Nanobody designs against non-histone chromosomal protein 6

The starting design is a nanobody modelled against a largely helical face of non-histone chromosomal protein 6. The structures and binding effects described here may be plausible, but they are computed, not measured.

Target: MAKIKQDSSGKKRRAKKDPNAPKRYMSAYMWFAQDVRDRVKQESPTLTFGEIGKKLGQLWRELPEHERGPYQRKSDEDKARYEREKAAYEHV

Starting nanobody: QVQLQESGGGLVQAGGSLRLSCAASGSISGFHIWTWYRQAPGKQREWVATMNSGGTIDYASSVEGRFTLSRDNAKNTVYLQMNSLKPEDTAVYYCNLRADYERYWGQGTQVTVSS

Co-folded model of the target and the binder:
């Protein structure tokens, strides 16, 4: 999702890049992909970047919804972290 | 290549406690997800709790606050501590492990909670 800030004209703009800006939160899928990415690469070393992504998406879709819960919790916690840091950053 | 052995089930009075164990044979490394399910006679299997590789846990609302999932990595074992048991917790409890693109099930252990 692109970051959106509106100015007085109503036009949407991307947030300024700043190396000190808080890092965006990760989705539940992204937490899952981090857990399994190295295993996919190890087992299928000839896959391209895009093929690895397709495989990770397949593995995610194969998880029953209830088994995705720990990754959703990680995402919710990370979002809370991001929101706190974003608020602090915007007050500087 | 992984076998799961559940234990710790039994008969207990309402309000009591049991600790279920699920031990995996062999080594578990990398990606893995532990899940407990339960099934009462004539009912559909119900999800109870899930723990990912990093130890983050999610519980079904019907058991949250009463059940605690934990892990002993040295023994390749997860535990389900069940407190404040109710008759509606009566079921066969199944351990499930997702590892190395495979899914393994234990045989189940019976939990019976009498009123």
């Amino acid at each position: 999702m692109a970051k959106i800030k509106q100015d007085s004209s109503g036009k949407k703009r991307r947030a300024k890049k700043d190396p000190n800006a808080p890092k965006r939160y990760m989705s539940a899928y992204m937490w899952f992909a981090q857990d399994v990415r190295d295993r996919v690469k190890q087992e299928s070393p000839t896959l391209t970047f895009g093929e690895i992504g397709k495989k990770l998406g397949q593995l995610w879709r194969e998880l029953p919804e209830h088994e995705r819960g720990p990754y959703q919790r990680k995402s919710d916690e990370d979002k809370a972290r991001y929101e706190r840091e974003k608020a602090a950053y915007e007050h500087v | 290549q992984v076998q799961l052995q559940e234990s710790g089930g039994g008969l207990v009075q309402a309000g009591g406690s049991l600790r279920l164990s699920c031990a995996a044979s062999g080594s578990i490394s990398g990606f893995h997800i532990w899940t407990w399910y339960r099934q009462a006679p004539g009912k559909q299997r119900e999800w109870v709790a899930t723990m990912n590789s990093g130890g983050t846990i999610d519980y079904a609302s019907s058991v949250e606050g009463r059940f605690t999932l934990s892990r002993d990595n040295a023994k390749n074992t997860v535990y389900l501590q069940m407190n404040s048991l109710k008759p509606e917790d009566t079921a066969v409890y199944y351990c499930n492990l997702r590892a190395d693109y495979e899914r393994y099930w234990g045989q189940g252990t019976q939990v019976t909670v009498s009123s």

Residues are numbered sequentially along each chain, not by an antibody scheme. In the binder's CDR1, Phe31 rests on the target's Phe32 and Val36, and Ile33 on its Leu63. CDR2 covers the target's Pro70 and Tyr71, while binder Asp58 and framework Glu64 form salt bridges with its Arg73. Framework Trp47 meets the target's His66, and Tyr37 hydrogen-bonds to its Glu67. In CDR3, Arg98, Asp100 and Arg103 pair with the target's Glu62, Arg39 and Glu67, respectively.

Every swap is made in the binder. Each design is built on and compared with the reference, the best design so far, beginning with the starting one.

Is Asn52Arg/Tyr101Leu tolerated without loss of predicted affinity?

Result: No, much is lost. In the reference, CDR2's Asn52 lies against the target's Pro70 and Tyr71, while CDR3's Tyr101 hydrogen-bonds to its Glu43 and touches Lys55 and Leu59. Arginine adds length and charge, and leucine removes a ring and hydroxyl. The variant cannot be placed reliably, and neither swap can be singled out.

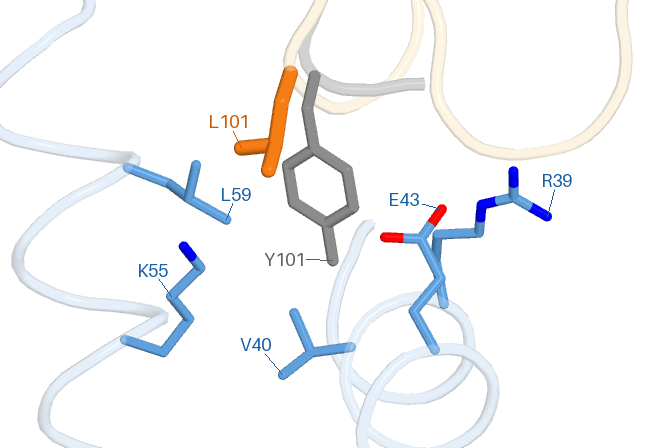
Tyr101Leu, overlaid on the earlier pose near the target's Glu43, Lys55 and Leu59, with the old side chain gray, the new one orange and target residues blue. Dashes in these pictures mark polar contacts in a single prediction; only those that persist from model to model count as bonds in the text.

Would replacing the reference with the Asn96Lys variant improve predicted binding?

Result: Yes, an improvement. CDR3's Asn96 only grazes the target's Glu67, whereas the longer, positive lysine lies along it and forms a salt bridge, the likely source of the gain. Binder Arg98 also moves from the target's Glu62 to Glu67 and Leu63, and binder Arg103 loses its bridge. Lys96 is carried forward.

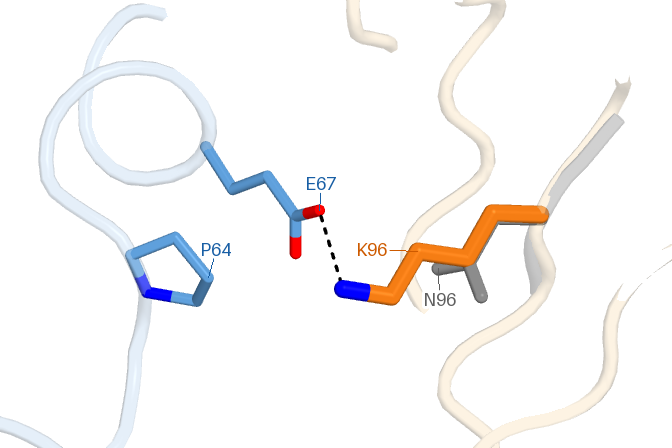
Asn96Lys beside the target's Pro64 and Glu67.

After Thr35Tyr, does predicted binding go down?

Result: Yes, sharply. CDR1's small Thr35 just reaches the target's Glu67, and with tyrosine no dependable binding arrangement emerges. The ring may be too bulky for a spot where binder Tyr37, Thr50 and Lys96 already gather around that glutamate.

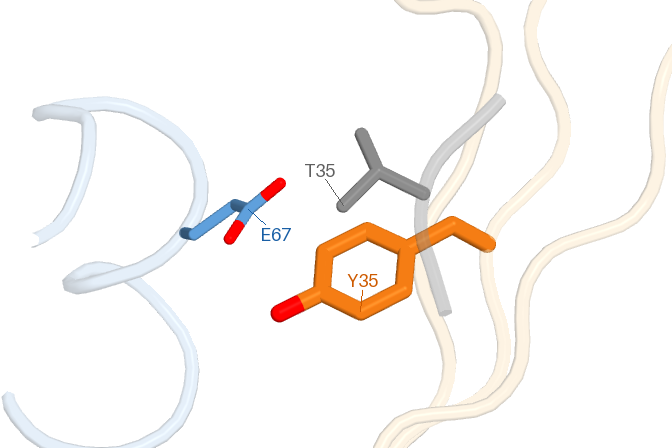
Thr35Tyr near the target's Glu67.

True or false: Ile57Tyr/Lys96Tyr strengthens predicted binding.

Result: False; it gets much weaker. In CDR2, Tyr57 keeps isoleucine's backbone hydrogen bond to the target's Arg73 and adds contact with it. Tyr96, however, only brushes the target's Glu67. Losing the salt bridge is a plausible cause, though the swaps are not separated, and new contacts from binder Tyr37 to the target's His66 do not compensate.

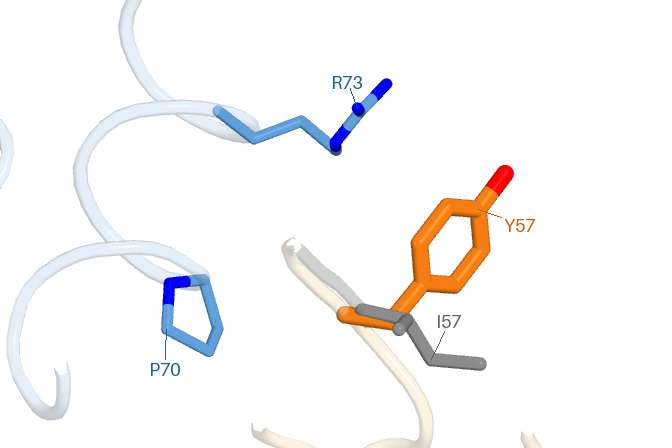
Ile57Tyr beside the target's Pro70 and Arg73.

In predicted binding, is Phe31Tyr/Ser53Val an improvement or a regression?

Result: Neither; it performs on par. Tyr31 retains the target's Val36 but gives up phenylalanine's contact with Phe32. In CDR2, Val53 sits against the target's Asp35, which serine hardly reached. These changes may offset each other or simply matter little. The reference stays.

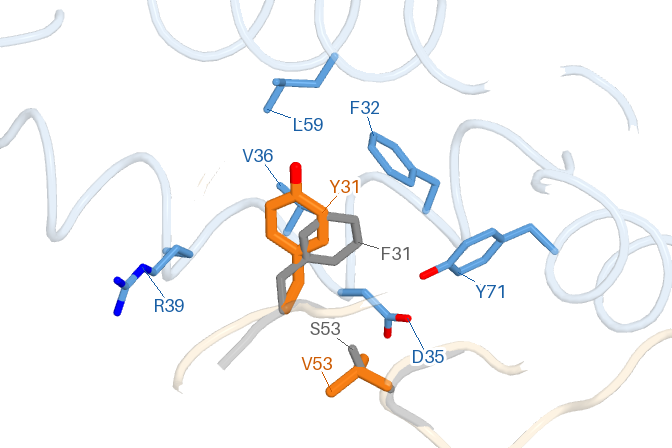
Phe31Tyr/Ser53Val with the target's Phe32, Asp35 and Val36.

Is Thr50Leu/Arg98Tyr tolerated without loss of predicted affinity?

Result: No, the loss is large. CDR2's Thr50 fits against the target's Glu67 and Pro70, while Arg98 touches its Leu63 and bridges to Glu67. The variant has no trustworthy placement. Leucine may crowd threonine's space, but a charge disappears at the same time, so the cause is uncertain.

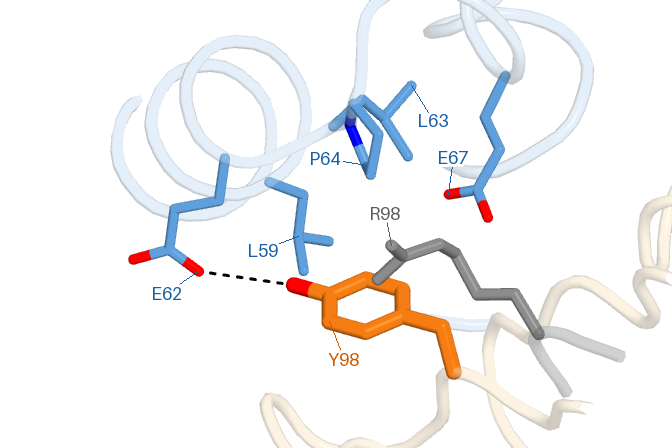
Arg98Tyr near the target's Leu63 and Glu67.

Would moving to Ile33Val/Asp58Phe improve predicted binding?

Result: No, a major setback. Valine shortens the side chain that meets the target's Leu63. Phenylalanine removes the charge that pairs with the target's Arg73 and adds bulk beside its Gly69 and Pro70. Either could explain why the complex no longer models convincingly.

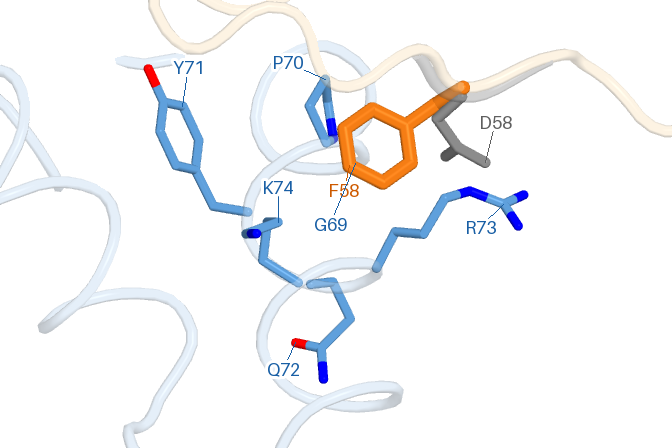
Asp58Phe, overlaid on the earlier pose near the target's Gly69, Pro70 and Arg73.

Does predicted binding fall after Lys96Leu/Arg98Ile?

Result: Yes, steeply. Both original side chains form salt bridges with the target's Glu67, and their hydrocarbon replacements cannot. No reliable pose is found, perhaps because the glutamate would be covered without a positive partner.

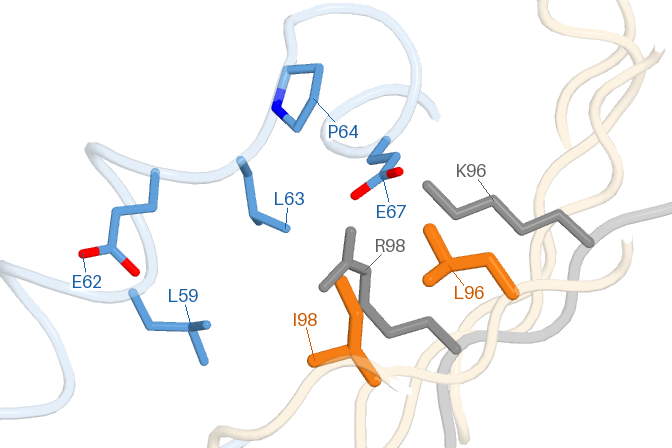
Lys96Leu/Arg98Ile near the target's Leu63 and Glu67.

True or false: Gly30Ser/Lys96Asn strengthens predicted binding.

Result: False; it gets weaker. CDR1's Ser30 reaches the target's Arg39, where glycine had no steady partner. Asn96 again only skims the target's Glu67, and binder Arg103 replaces Arg98 in bridging to it. Undoing the earlier lysine gain probably explains the decline, although serine may contribute.

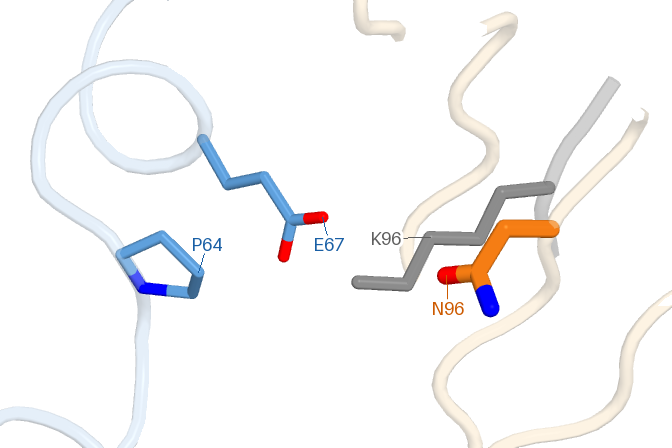
Lys96Asn beside the target's Pro64 and Glu67.

Is Arg98Val a predicted improvement or a regression?

Result: Neither; it is level. Valine gives up arginine's salt bridge and only brushes the target's Leu63 and Glu67, while binder Phe31 gains contact with the target's Asp35, Arg39 and Leu59. With Lys96 present, a positive charge at position 98 appears dispensable. The reference keeps Arg98.

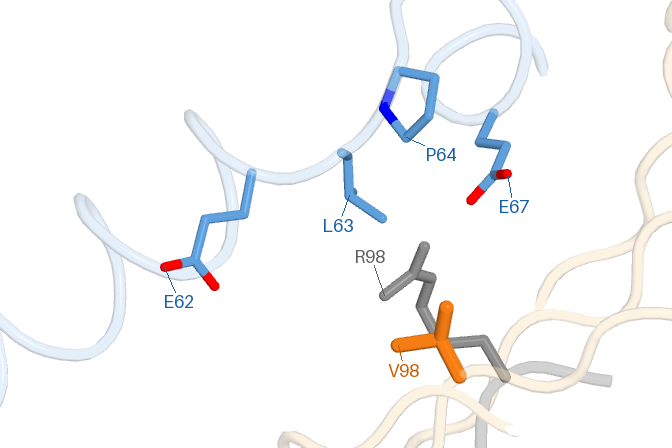
Arg98Val near the target's Leu63 and Glu67.

Is Arg98Gly tolerated without loss of predicted affinity?

Result: No, affinity is lost. Glycine holds none of arginine's contacts, and nearby binder Asp100 and Tyr101 lose their bridge to the target's Arg39 and close fit against its Glu43, respectively. Since valine is tolerated, the trouble may be a more flexible CDR3 rather than the missing charge.

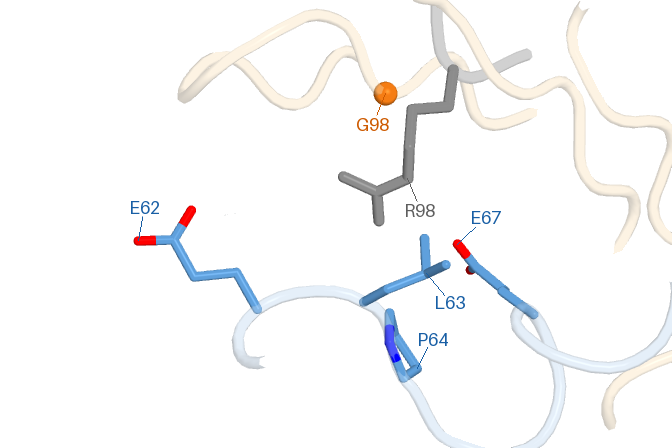
Arg98Gly near the target's Leu63 and Glu67.

Would adopting Arg98Gln/Asp100Asn improve predicted binding?

Result: Yes, an improvement. Gln98 leaves the target's Leu63 and Glu67 and merely grazes its Leu59. Asp100 bridged to the target's Arg39 but sat near its like-charged Glu43; neutral Asn100 hydrogen-bonds to that glutamate, as does binder Ser29. Relief of repulsion may outweigh the lost bridges, though neither swap is tested alone. Both are carried forward.

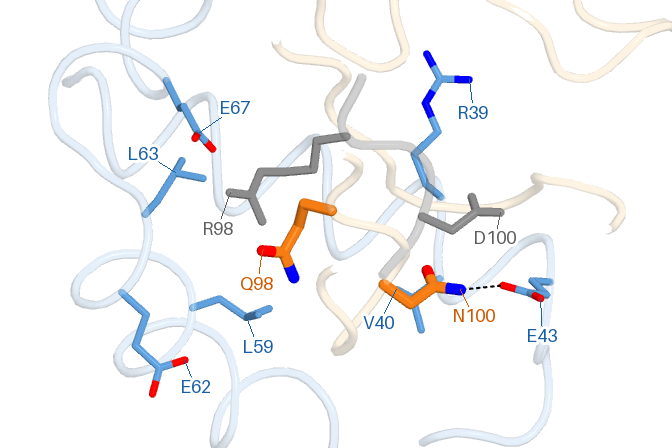
Arg98Gln/Asp100Asn among the target's Arg39, Glu43, Leu59 and Glu67.

After Phe31Leu, does predicted binding go down?

Result: No, it stays level. Phe31 now touches the target's Phe32, Asp35, Val36 and Arg39, while leucine retains only Val36. Tyrosine kept that contact too, suggesting that covering Val36 matters more than the ring's wider reach. Phe31 stays in the reference.

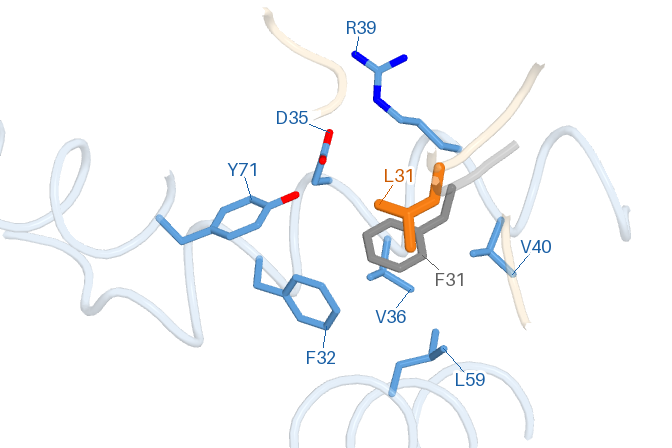
Phe31Leu with the target's Phe32, Asp35, Val36 and Arg39.

True or false: Gln98Phe/Tyr101Leu strengthens predicted binding.

Result: True, it improves. Phe98 settles against the target's Leu63, a nonpolar partner glutamine did not engage. Position 101 moves from the target's Lys55 and Leu59 to its Arg39, Val40 and Glu43, where leucine can meet the valine and the carbon stems of the charged residues. Better burial of nonpolar surface is a reasonable explanation for the pair, and both are carried forward. Leu101's presence here also casts suspicion on Asn52Arg in the first design, though the surrounding sequence differs.

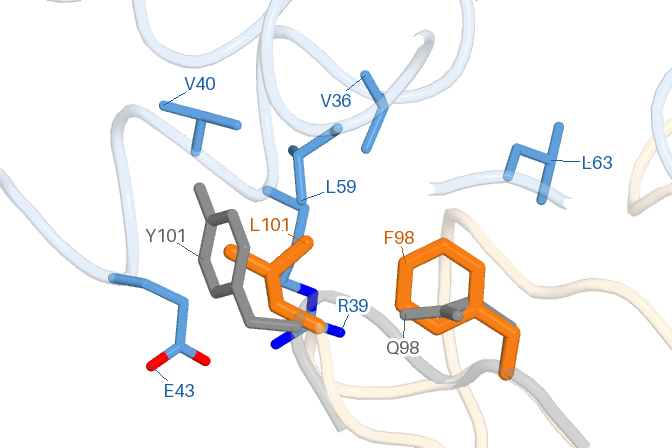
Gln98Phe/Tyr101Leu near the target's Arg39, Val40, Glu43 and Leu63, with the old binder overlaid on the new pose.

In predicted binding, is Gly30Ser/Leu101Phe an improvement or a regression?

Result: A regression. Unlike glycine, Ser30 touches the target's Arg39 and forms a backbone hydrogen bond to its Glu43. Phe101 abandons leucine's site for the target's Val36 and Leu59, while binder Phe98 loses the target's Leu63 and binder Ile33 its Tyr71. The larger ring may displace its neighbours, but serine cannot be excluded.

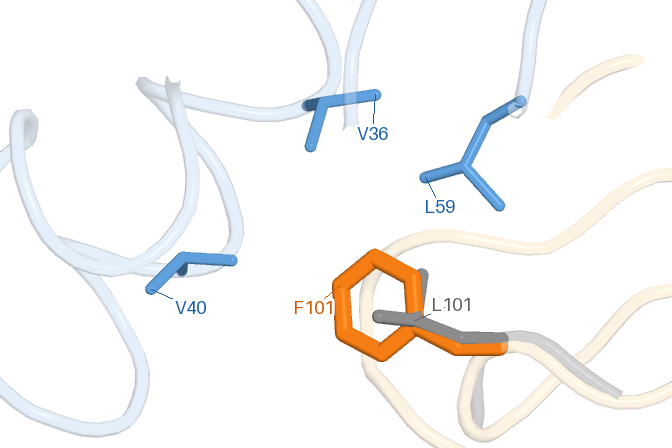
Leu101Phe near the target's Val36, Val40 and Leu59, with the old binder overlaid on the new pose.

Is Phe98Asp/Leu101Phe tolerated without loss of predicted affinity?

Result: No, it drops heavily. Asp98 trades nonpolar contact with the target's Leu63 for a negative charge near its Glu67, which should repel. Phe101 keeps the target's Val40 but shifts toward its Lys55 and Leu59. The decline exceeds that of Gly30Ser/Leu101Phe, consistent with an added cost from aspartate.

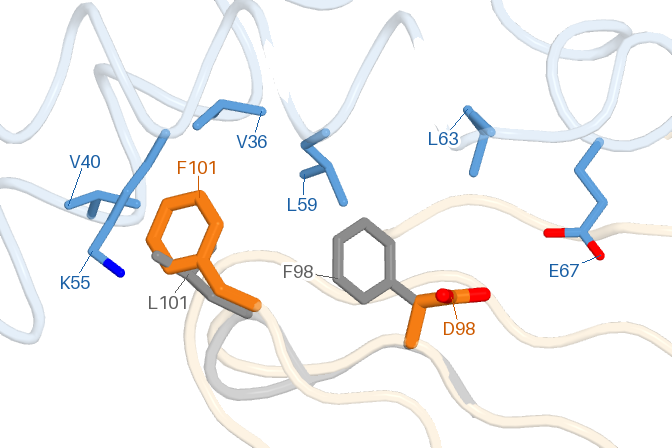
Phe98Asp/Leu101Phe with the target's Val40, Leu59, Leu63 and Glu67, the old binder overlaid on the new pose.

Would switching to Ser29Thr/Phe98Leu improve predicted binding?

Result: No, a large setback. In CDR1, Thr29 loses serine's backbone hydrogen bond to the target's Arg39 and only skims its Glu43. Leu98 scarcely reaches the target's Leu63, and binder Leu101 slips off the target's Arg39 and Glu43. Both loops seem to sit less well, but the contacts do not show which swap is responsible.

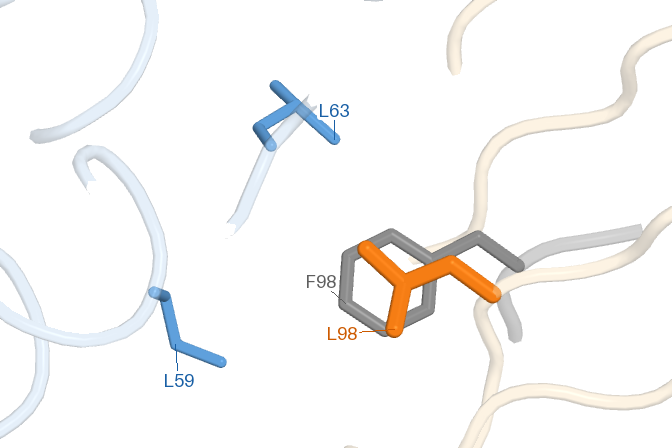
Phe98Leu near the target's Leu59 and Leu63.

Does predicted binding fall after Thr50Tyr/Phe98Met?

Result: Yes, greatly. Tyrosine puts a ring where compact threonine meets the target's Glu67 and Pro70, and flexible methionine replaces the ring on its Leu63. The modelled placement becomes unreliable. The similar outcome with leucine suggests limited room at position 50, though both designs also change position 98.

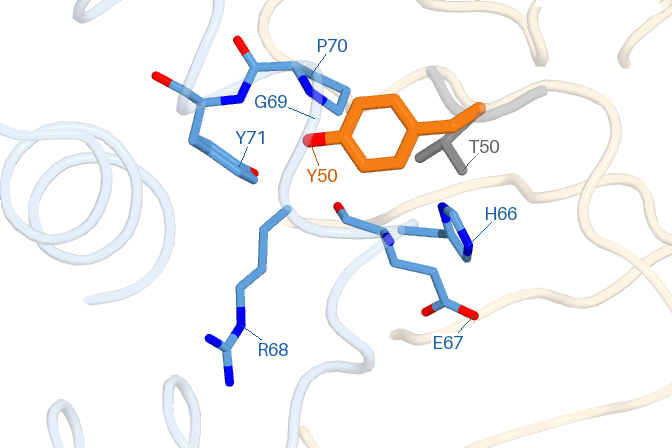
Thr50Tyr, overlaid on the earlier pose near the target's Glu67 and Pro70.

True or false: Asn52Val/Arg103Tyr strengthens predicted binding.

Result: False; it gets weaker. Val52 keeps asparagine's contacts with the target's Pro70 and Tyr71. In CDR3, Tyr103 brushes more of the target around Leu63 than arginine did, without settling firmly. Binder Phe98 loses the target's Leu63 and binder Ile33 its Tyr71, which may explain the decline without identifying the swap behind it.

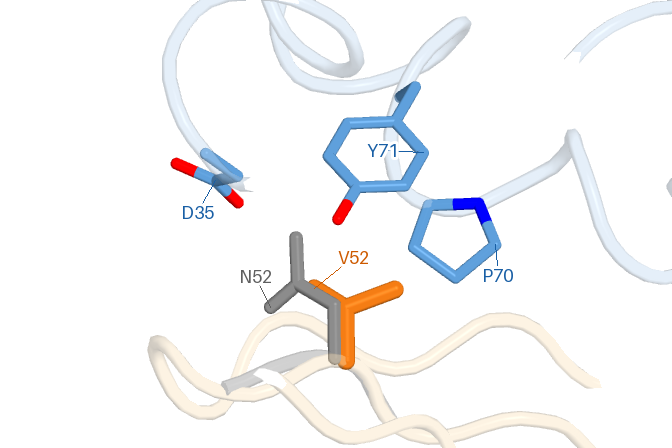
Asn52Val with the target's Asp35, Pro70 and Tyr71.

The best design overall carries Asn96Lys/Arg98Phe/Asp100Asn/Tyr101Leu, all in CDR3. It is predicted to bind far better than the starting design, with a confidently modelled interface.

Final nanobody: QVQLQESGGGLVQAGGSLRLSCAASGSISGFHIWTWYRQAPGKQREWVATMNSGGTIDYASSVEGRFTLSRDNAKNTVYLQMNSLKPEDTAVYYCKLFANLERYWGQGTQVTVSS

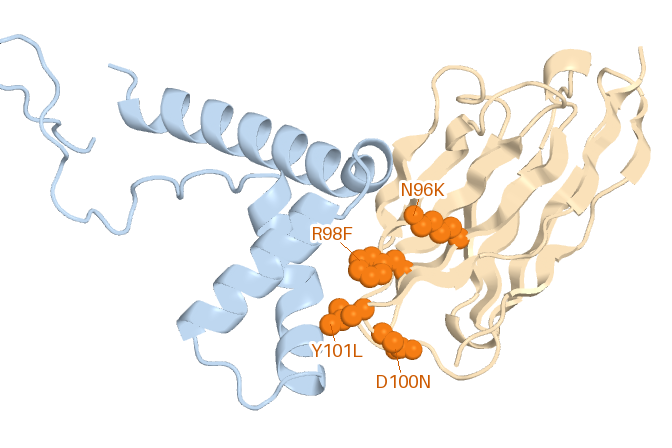
The whole final complex, with the target pale blue, the binder pale orange and side chains that differ from the start as orange spheres.

What does this target want from a binder? Most clearly, the predictions favor a long positive side chain at binder position 96, paired with the target's Glu67. Around that glutamate they favor keeping Tyr37's hydrogen bond and small residues at 35 and 50. Elsewhere in CDR3 they favor Phe98 against the target's Leu63, neutral Asn100, and Leu101 against its Arg39, Val40 and Glu43. These arrive in pairs, so their individual shares are unknown, and Asn100 has no steady contact in the final model.

The remaining interface rests on binder Phe31 over the target's Val36, where leucine also serves, Ile33 on its Leu63 and Tyr71, and Trp47 on its His66. Binder Thr50, Asn52 and Thr56 cover the target's Pro70, while acidic Asp58 and Glu64 and the backbone of Ile57 hold its Arg73.

The predictions disfavor tyrosine at binder position 35 and glycine at 98. On evidence from paired swaps, they also argue against losing the charge at 96 or 58, adding bulk at 50, phenylalanine at 101, and acidic side chains close to the target's Glu43 or Glu67.